# Fitting a nanobody to a ribosomal protein, edit by edit

The surface this nanobody covers is a stretch of β-sheet, flanked by loops and the side of a helix. It offers small hydrophobic side chains to pack against, charged groups of both signs, and backbone available for hydrogen bonding. It belongs to the sigma 54 modulation protein / S30EA ribosomal protein of Actinomycetes, and the sequence used may be a single domain. All structures and binding outcomes here are computed predictions, untested by experiment.

Target sequence: MLIQIGTDQAVHGDEALIRHFEVELATRLSRFSDHITRLDAHFSEETADDGQDRCCVLEARPAGRRTVAVSHHAGSVGEACRGAVHKLESVLESMYGRTDHRKGGDSIRHQDGHAGS

Starting nanobody: EVQLLESGGGEVQPGGSLRLSCAASGFTIRHYIMSWYRQAPGKQREWVSTITFRDSTHYAESVKGRFTISRDNAKNTLYLQMSSLRAEDTAVYYCAKATVFVGGYVPESNVDYWGQGTLVTVKP

Modelled complex:
């Protein structure tokens, strides 16, 4: 799985932060790494109501399947990334059926601890 | 603040062409999932077309081959080029910023922001 990250000026010049997201995306989506040829991510700042002004966009190219794209807004880049990953995981779990989620099958049972605490 | 302002609607004869524009502000459209929807009188709003930030383009079956979605990143503007227009294309057309796209489909529940709409009327 190839991972490419683009960033807005809000995260510009922070190589440690970009590397952190590369590792985080690779780790969280590792169970799909055999199914996804390419993952593109973009982190940005946009004007939003009441401080949810960070956005993460993910586009996944599953092998032999149609493109999936998601976006998520949050008050921080980390929260935006986590929310976008959660949306993408739900779509991918639905697409590939039986992913071992400890609770039996599709993405239905990820509402408890996977999004963090 | 995010705003989406559609324009370019109007009356056209069957077989005619129109180009709709959607000027975006508050974000850069280049990096997002952008869509067109339409709502005919008395019907539910339906998905028409989507372009992703990697410029992957997708169309509803009913418009495939007749409509082309595109964007001009320098003008921060989304376009829908419509050709071979028919009476059933009469609708209010909406620009949308979407949060989820699975190829061939964007549910309305996954739209972040809507434009105000622009009316297209294809005369009988």
């Amino acid at each position: 799985m190839l991972i490419q990250i683009g960033t807005d000026q809000a995260v510009h010049g922070d190589e440690a932060l970009i590397r952190h997201f590369e590792v985080e995306l690779a780790t969280r989506l590792s169970r799909f790494s055999d199914h996804i040829t390419r993952l593109d991510a973009h982190f940005s700042e946009e004007t939003a109501d009441d401080g949810q002004d960070r956005c993460c966009v993910l586009e996944a190219r599953p092998a032999g399947r149609r493109t999936v794209a998601v976006s998520h807004h949050a008050g921080s880049v980390g929260e935006a990334c986590r929310g976008a990953v959660h949306k993408l995981e739900s779509v991918l779990e639905s697409m590939y059926g039986r992913t071992d989620h400890r609770k039996g099958g599709d993405s239905i049972r990820h509402q408890d601890g996977h999004a963090g605490s | 603040e995010v705003q989406l302002l559609e324009s370019g609607g109007g009356e056209v004869q069957p077989g005619g062409s129109l180009r709709l524009s959607c000027a975006a502000s508050g974000f850069t459209i280049r990096h997002y999932i952008m869509s067109w929807y339409r709502q005919a009188p008395g019907k539910q709003r339906e998905w028409v077309s989507t372009i992703t930030f990697r410029d992957s383009t997708h169309y509803a079956e009913s418009v495939k081959g007749r409509f082309t979605i595109s964007r001009d990143n320098a003008k921060n503007t989304l376009y829908l080029q419509m050709s071979s227009l028919r009476a059933e294309d009469t609708a209010v057309y909406y620009c949308a910023k979407a949060t989820v796209f699975v190829g061939g489909y964007v549910p309305e529940s996954n739209v972040d922001y809507w434009g105000q709409g622009t009316l297209v009327t294809v005369k009988p």

Residues are numbered sequentially along each chain, without an antibody numbering scheme.

In the starting model, all three of the nanobody's binding loops, or CDRs, reach the target. In CDR1, Tyr32 lies against target Cys55 and Val57. In CDR2, Thr52, Phe53 and Arg54 gather around target Glu59. CDR3 pairs backbone to backbone with target Thr67, Ala69 and Ser71, much like an added strand.

Every edit is made to the binder, and each step starts from the working design, the best one so far.

## Step 1: D112E

Relative to the working design, D112E gives an equivalent predicted binder. Asp112 in CDR3 hydrogen-bonds to target His73, whereas the longer glutamate finds no lasting partner. Binder Lys97 also loses its salt bridge to target Glu46, but binder Tyr32 takes up contact with His73, which may compensate. The edit is not kept.

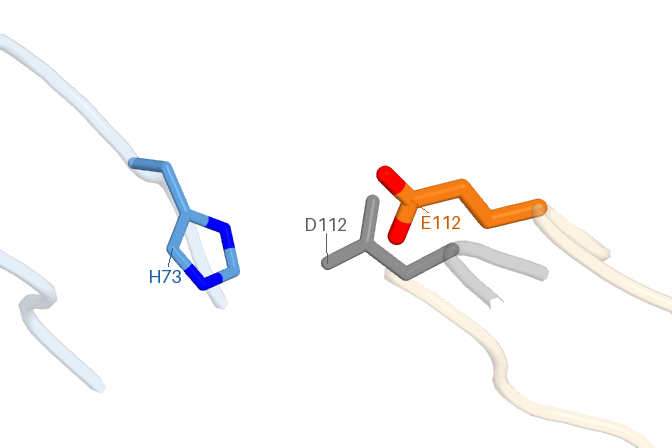
D112E beside target His73, with the old side chain in gray, the new one in orange and the target in blue. The close-ups each come from a single predicted structure, whose polar contacts are dashed; the discussion ignores those that don't recur across predictions.

## Step 2: G26N, H31L, F53E

Together, G26N, H31L and F53E are predicted to be binding-neutral. The binder shifts, and its residue 31 leaves target His42 for Glu46, Ala48 and His73. Binder Glu53 gives up the phenyl ring's contacts with target Asp40 and Glu59, keeps Val57 and hydrogen-bonds to Ser71. Binder Asn26 holds nothing steadily. One set of contacts seems to replace another of similar worth, and the starting design stays.

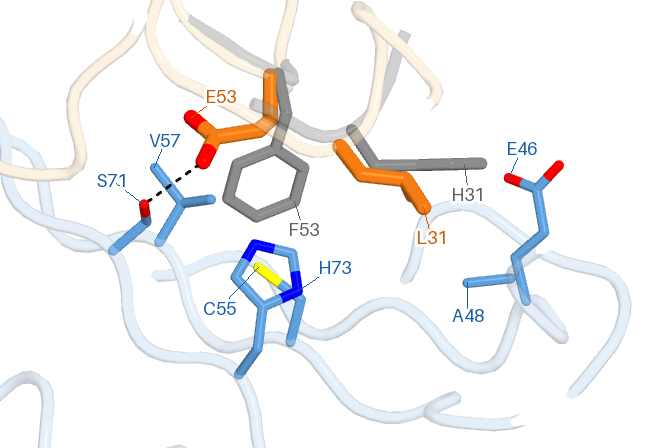
F53E and H31L near target Glu46, Val57, Ser71 and His73, with the old binder laid onto the new pose.

## Step 3: F53M

The edit is F53M, and the predicted verdict is neutral. Binder Phe53 rests on target Asp40, Val57 and Glu59, while methionine retains only Val57. Binder Tyr32 meanwhile trades target Ser44 and Cys55 for His73. The aromatic ring appears dispensable in this design, but with nothing gained, Phe53 remains.

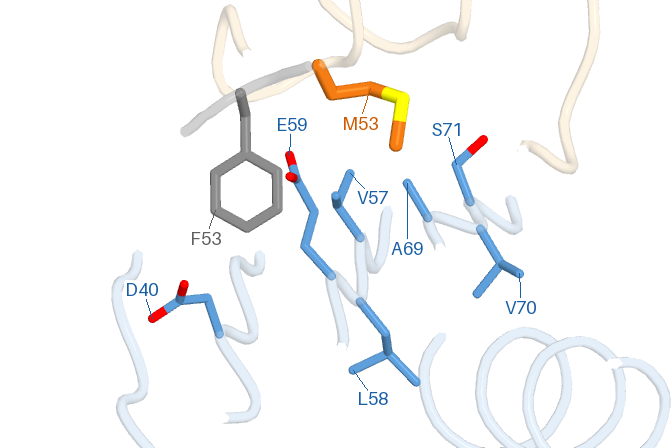
F53M among target residues including Asp40, Val57 and Glu59.

## Step 4: F27Y, T99Q, F101V, D112S

F27Y, T99Q, F101V and D112S make the nanobody a poorer predicted binder. Before the edits, binder Thr99 and Phe101 pair with the backbone of target Ser71 and Ala69, binder Asp112 bonds to target His73, and binder Phe27 grazes target Glu46. The variant cannot be placed reliably on the target. Disturbed CDR3 pairing is plausible, but no single edit can be blamed, and all are dropped.

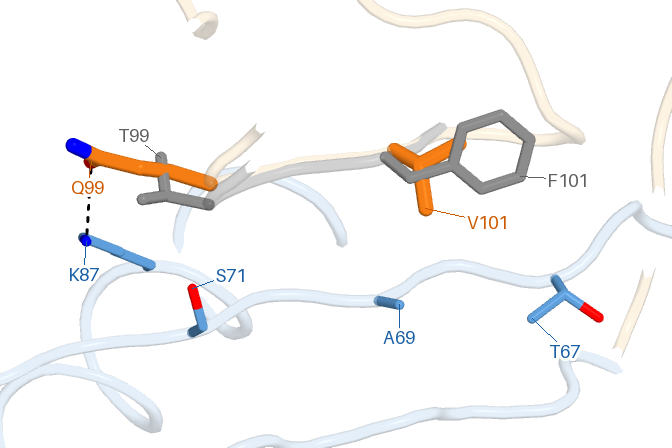
T99Q and F101V with target Thr67, Ala69, Ser71 and Lys87.

## Step 5: T52D

T52D is a predicted loss for binding. Thr52 in CDR2 both packs against target Glu59 and hydrogen-bonds to it. Aspartate replaces that hydroxyl donor with a negative charge beside another negative charge, and binder Arg54 loses its own hold on Glu59. Repulsion is the likely cause, and Thr52 stays.

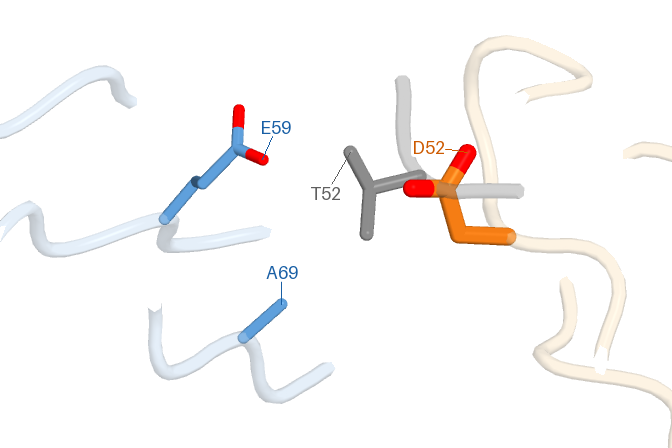
T52D with target Glu59 and Ala69.

## Step 6: H31Y, R54Q, K97L, G103D

For H31Y, R54Q, K97L and G103D, the computed verdict is a gain. Binder Arg54 forms a salt bridge with target Asp40 but also sits near target Arg38 and Arg61. Neutral glutamine gives up both the bridge and the like-charge crowding, while keeping the packing and the backbone hydrogen bond to target Glu59.

Binder Asp103 preserves the backbone pairing with target Thr67 and adds packing on Thr67 and Arg66, whose positive charge should suit an acid. Binder Tyr31 still rests on target His42, and binder Leu97 loses the lysine's bonds to target Glu46 and His73. Better charge matching may explain the gain, though no edit is isolated. All four enter the working design.

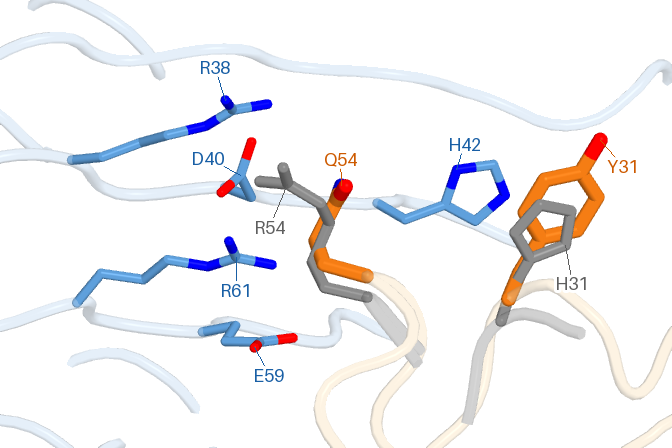
R54Q and H31Y with target Arg38, Asp40, His42, Glu59 and Arg61.

## Step 7: Y31L, I33F, Y105Q

Y31L, I33F and Y105Q leave the nanobody an equivalent binder in the prediction. As the pose shifts, binder residue 31 moves from target His42 to Cys55 and Ser71. Binder Phe33 covers target Ala69 and Val70 as isoleucine does, and binder position 105 stays out of steady contact. A new hydrogen bond from binder Thr99 to target Lys87 may offset the one lost between binder Thr52 and target Glu59. The edits are set aside.

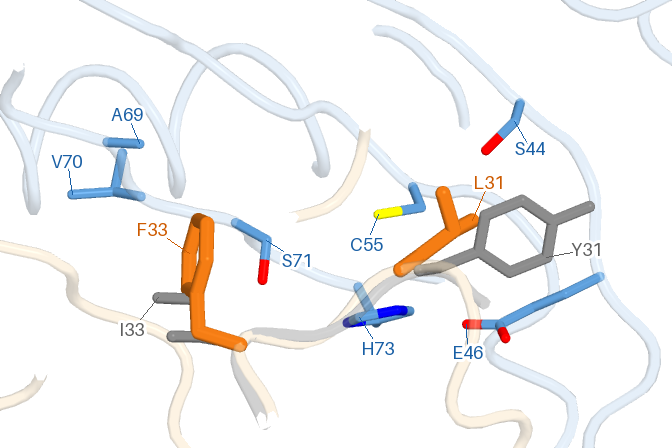
Y31L and I33F near target Cys55, Ala69, Val70 and Ser71, with the old binder laid onto the new pose.

## Step 8: Y31H, Q54G, D103G, E108A

Y31H, Q54G, D103G and E108A are a large loss for predicted binding. Binder positions 31 and 103 revert to their starting residues, and position 54 loses the side chain that lies against target Asp40 and Glu59. Binder Glu108 has no stable contact to lose. No trustworthy pose emerges, so suspicion of the first three edits rests on the old contacts. None is kept.

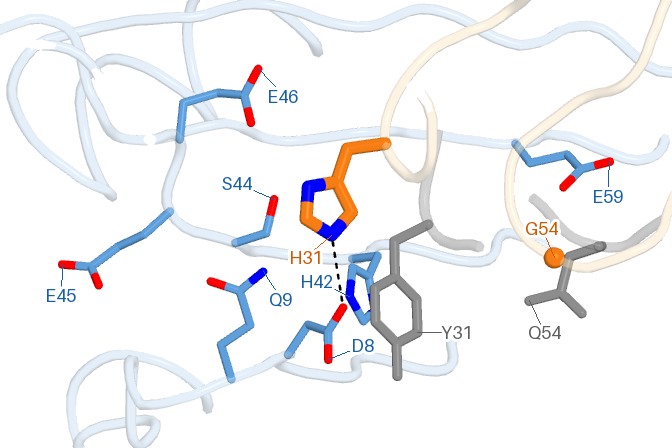
Y31H and Q54G with target residues including His42, Ser44, Glu46 and Glu59.

## Step 9: F53L, S56K, H58T, F101I

Next come F53L, S56K, H58T and F101I, and the predicted verdict is a large loss. In the working design, Phe53 spreads over target Asp40, Ala41, His42, Val57 and Glu59. Binder Phe101 pairs with target Ala69, while binder Ser56 and His58 only brush the surface. The variant has no dependable placement, leaving the cause unresolved, and it is discarded.

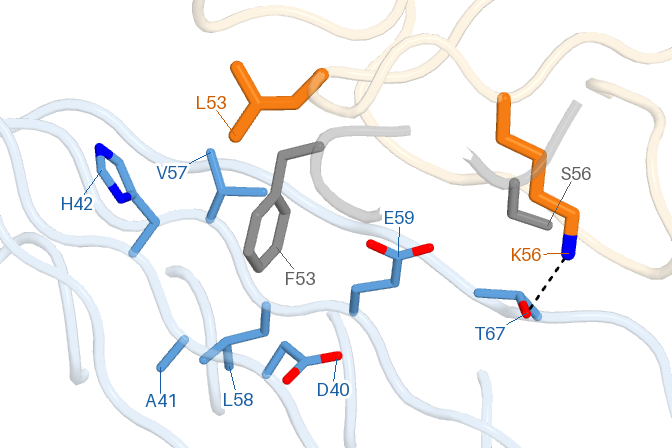
F53L and S56K with target residues including Asp40, His42, Val57, Glu59 and Thr67.

## Step 10: H58M

H58M alone makes the nanobody a far poorer predicted binder. His58 in CDR2 merely skims target Thr67, yet with methionine the model finds no convincing complex. The contacts do not explain this. Histidine may support the binder's own shape, and its removal could also have contributed in step 9. His58 stays.

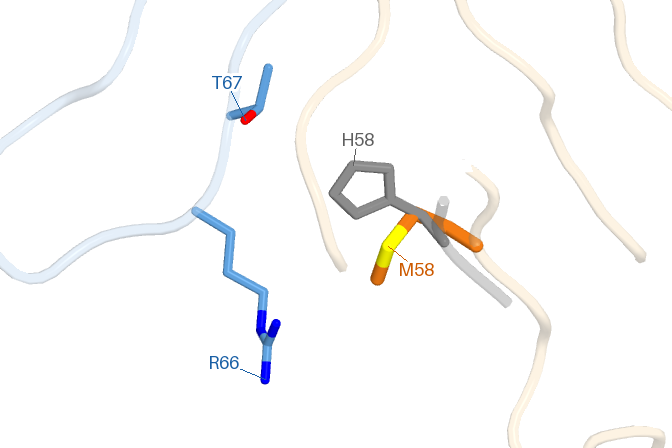
H58M with target Arg66 and Thr67.

## Step 11: Q54G

Q54G is a loss for modelled binding. Binder Gln54 packs against target Asp40 and Glu59 and makes a backbone hydrogen bond to the latter. Glycine keeps none of this, probably because it lacks a side chain and loosens the loop. The drop is smaller than in step 8, suggesting that the other edits there also matter. Gln54 is retained.

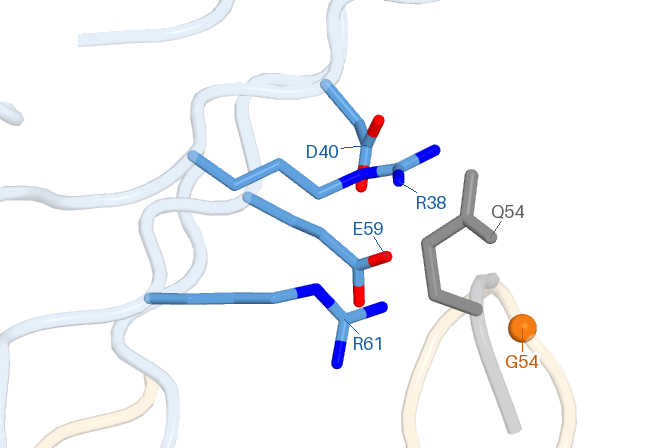
Q54G with target Arg38, Asp40, Glu59 and Arg61.

## Step 12: T52S, S56G, E108T, Y113R

For T52S, S56G, E108T and Y113R, the computed verdict is a loss. Binder Ser52 still hydrogen-bonds to target Glu59 but, lacking threonine's methyl group, no longer packs against it. Binder Gly56 loses a faint touch on target Glu59 and Thr67, and binder positions 108 and 113 have no firm contact before or after. Thinner CDR2 packing is a possible cause, and the working design is unchanged.

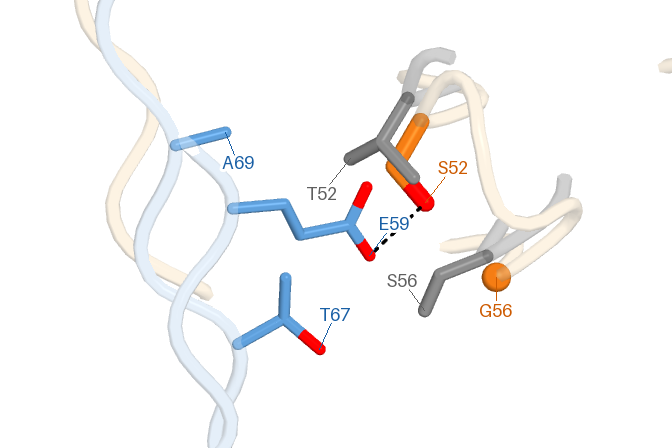
T52S and S56G with target Glu59, Thr67 and Ala69.

## Step 13: F53R, Q54E, H58N

Relative to the working design, F53R, Q54E and H58N give a much poorer predicted binder. No reliable pose is found. Judging from the old one, binder Arg53 would bring charge to target Val57, and binder Glu54 would face the target acids Asp40 and Glu59. Both look unfavorable, but replacing binder His58 could be enough, as step 10 suggests. The edits are dropped.

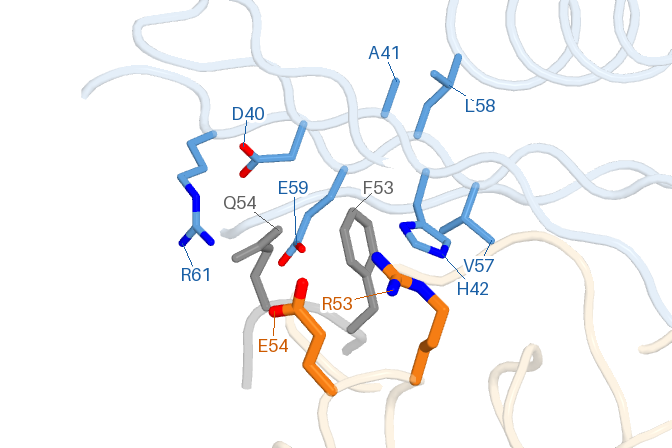
F53R and Q54E with target residues including Asp40, Val57, Glu59 and Arg61.

## Step 14: Y31H, Q54G, F101L, D103G

Y31H, Q54G, F101L and D103G are a large predicted loss for binding. They alter residues that meet target His42, Glu59, Ala69 and Thr67, respectively, and the variant cannot be positioned with confidence. Three edits are shared with step 8, which fares similarly, so the result says little about F101L itself. Nothing is carried forward.

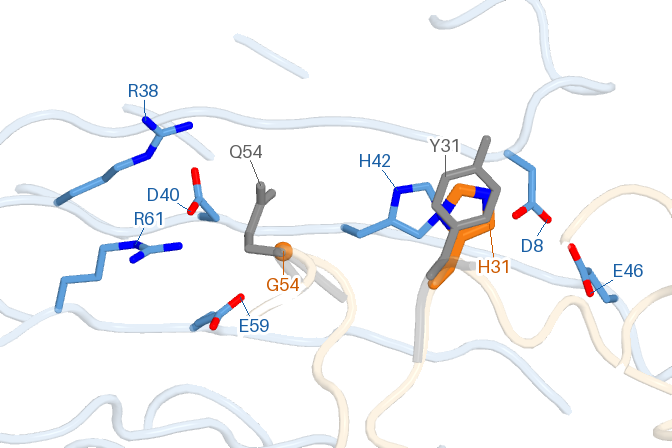
Y31H and Q54G with target residues including Asp40, His42, Glu46 and Glu59.

## Step 15: V100Y

The edit is V100Y, and the predicted verdict is a large loss. Binder Val100 rests on target Val70, between the CDR3 residues that pair with the target strand. With tyrosine, no credible pose remains. The ring is probably too large for this spot near the target helix and may disrupt the pairing. Val100 stays.

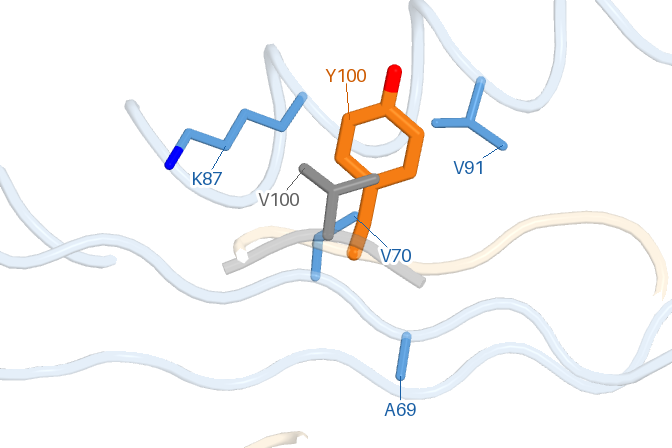
V100Y with target Ala69, Val70, Lys87 and Val91.

## Step 16: F53M

Made in the current working design, F53M gives a better predicted binder. Binder Met53 keeps the ring's contacts with target Asp40, Ala41, His42 and Val57, and exchanges packing on Glu59 for a backbone hydrogen bond. Binder Phe27 also settles against target Glu46.

The same edit is neutral in step 3, where methionine packs only against target Val57. The designs differ by the edits of step 6, including the neighboring R54Q, so methionine's value evidently depends on its surroundings. Met53 joins the working design.

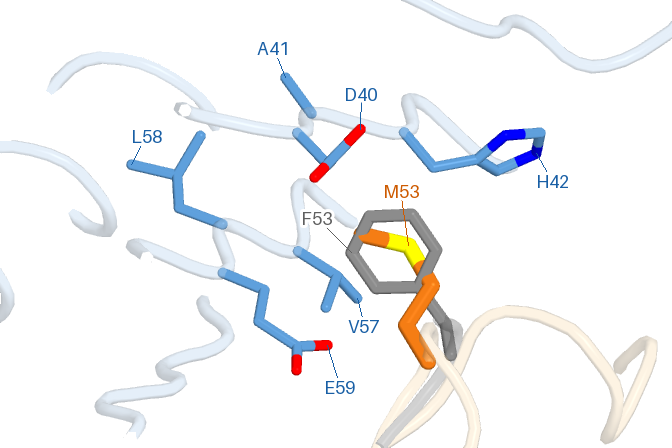
F53M with target residues including Asp40, Ala41, His42, Val57 and Glu59.

## Step 17: L97K, V100I, F101L

L97K, V100I and F101L are a predicted gain for binding. Binder Ile100 keeps target Val70 and reaches Lys87 on the helix, suggesting room for one more carbon where tyrosine is not tolerated. Binder Leu101 maintains the backbone pairing with target Ala69 and adds packing on Thr67 and Ala69. The restored binder Lys97 has no steady partner.

The pose also shifts, bringing binder Thr28 to target Glu46 in place of binder Phe27. Closer CDR3 packing is a reasonable explanation, although the credit cannot be divided. All three edits are kept.

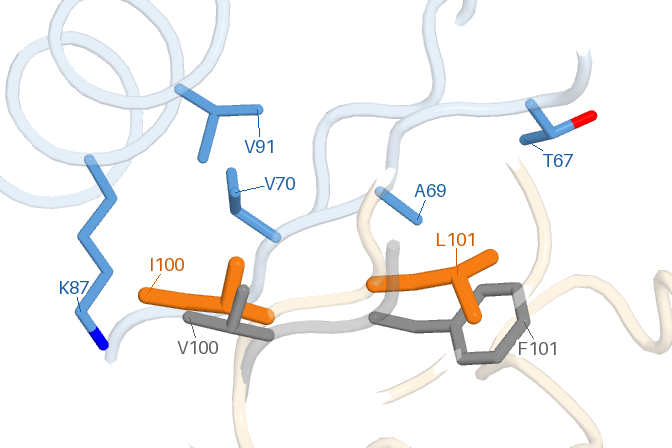
V100I and F101L with target Thr67, Ala69, Val70, Lys87 and Val91.

## The final design

The best design overall comes from step 17 and carries H31Y, F53M, R54Q, V100I, F101L and G103D. Its predicted binding is far better than that of the starting nanobody, and its interface is modelled with moderate confidence.

Final nanobody: EVQLLESGGGEVQPGGSLRLSCAASGFTIRYYIMSWYRQAPGKQREWVSTITMQDSTHYAESVKGRFTISRDNAKNTLYLQMSSLRAEDTAVYYCAKATILVDGYVPESNVDYWGQGTLVTVKP

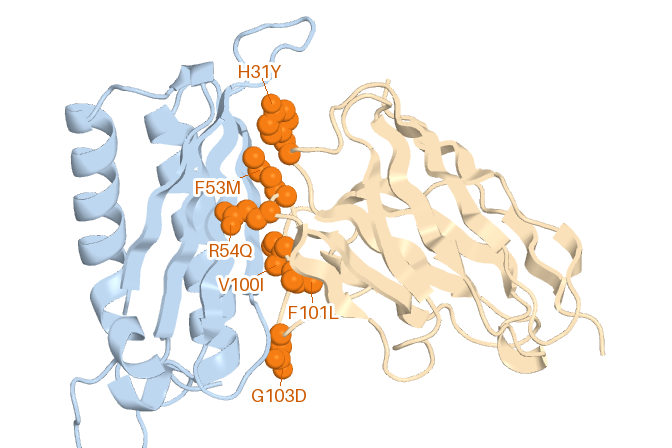
The final complex, with the target in pale blue, the binder in pale orange and side chains that differ from the start as orange spheres.

## What this target wants from a binder

The predictions favor a CDR3 whose backbone, across positions 99 to 104, pairs with target Ser71, Ala69 and Thr67. Moderately sized aliphatic side chains suit this stretch: Ile100 on target Val70 and Lys87, Leu101 on target Thr67 and Ala69, and Val102 on target Val91. Binder Asp103 fits beside target Arg66.

Around target Glu59, they favor a CDR2 with uncharged polar residues, Thr52 and Gln54, flanking a hydrophobic Met53 on target Val57. CDR1 appears more adaptable. In the final model its Tyr31 covers target Ser44, Glu46 and Cys55, and its Tyr32 rests on target His73.

The clearest things to avoid, each predicted to weaken binding on its own, are aspartate at binder position 52, glycine at 54, methionine at 58 and tyrosine at 100. Binder His58 is worth preserving despite its slight contact, because every variant that replaces it is predicted to bind far worse.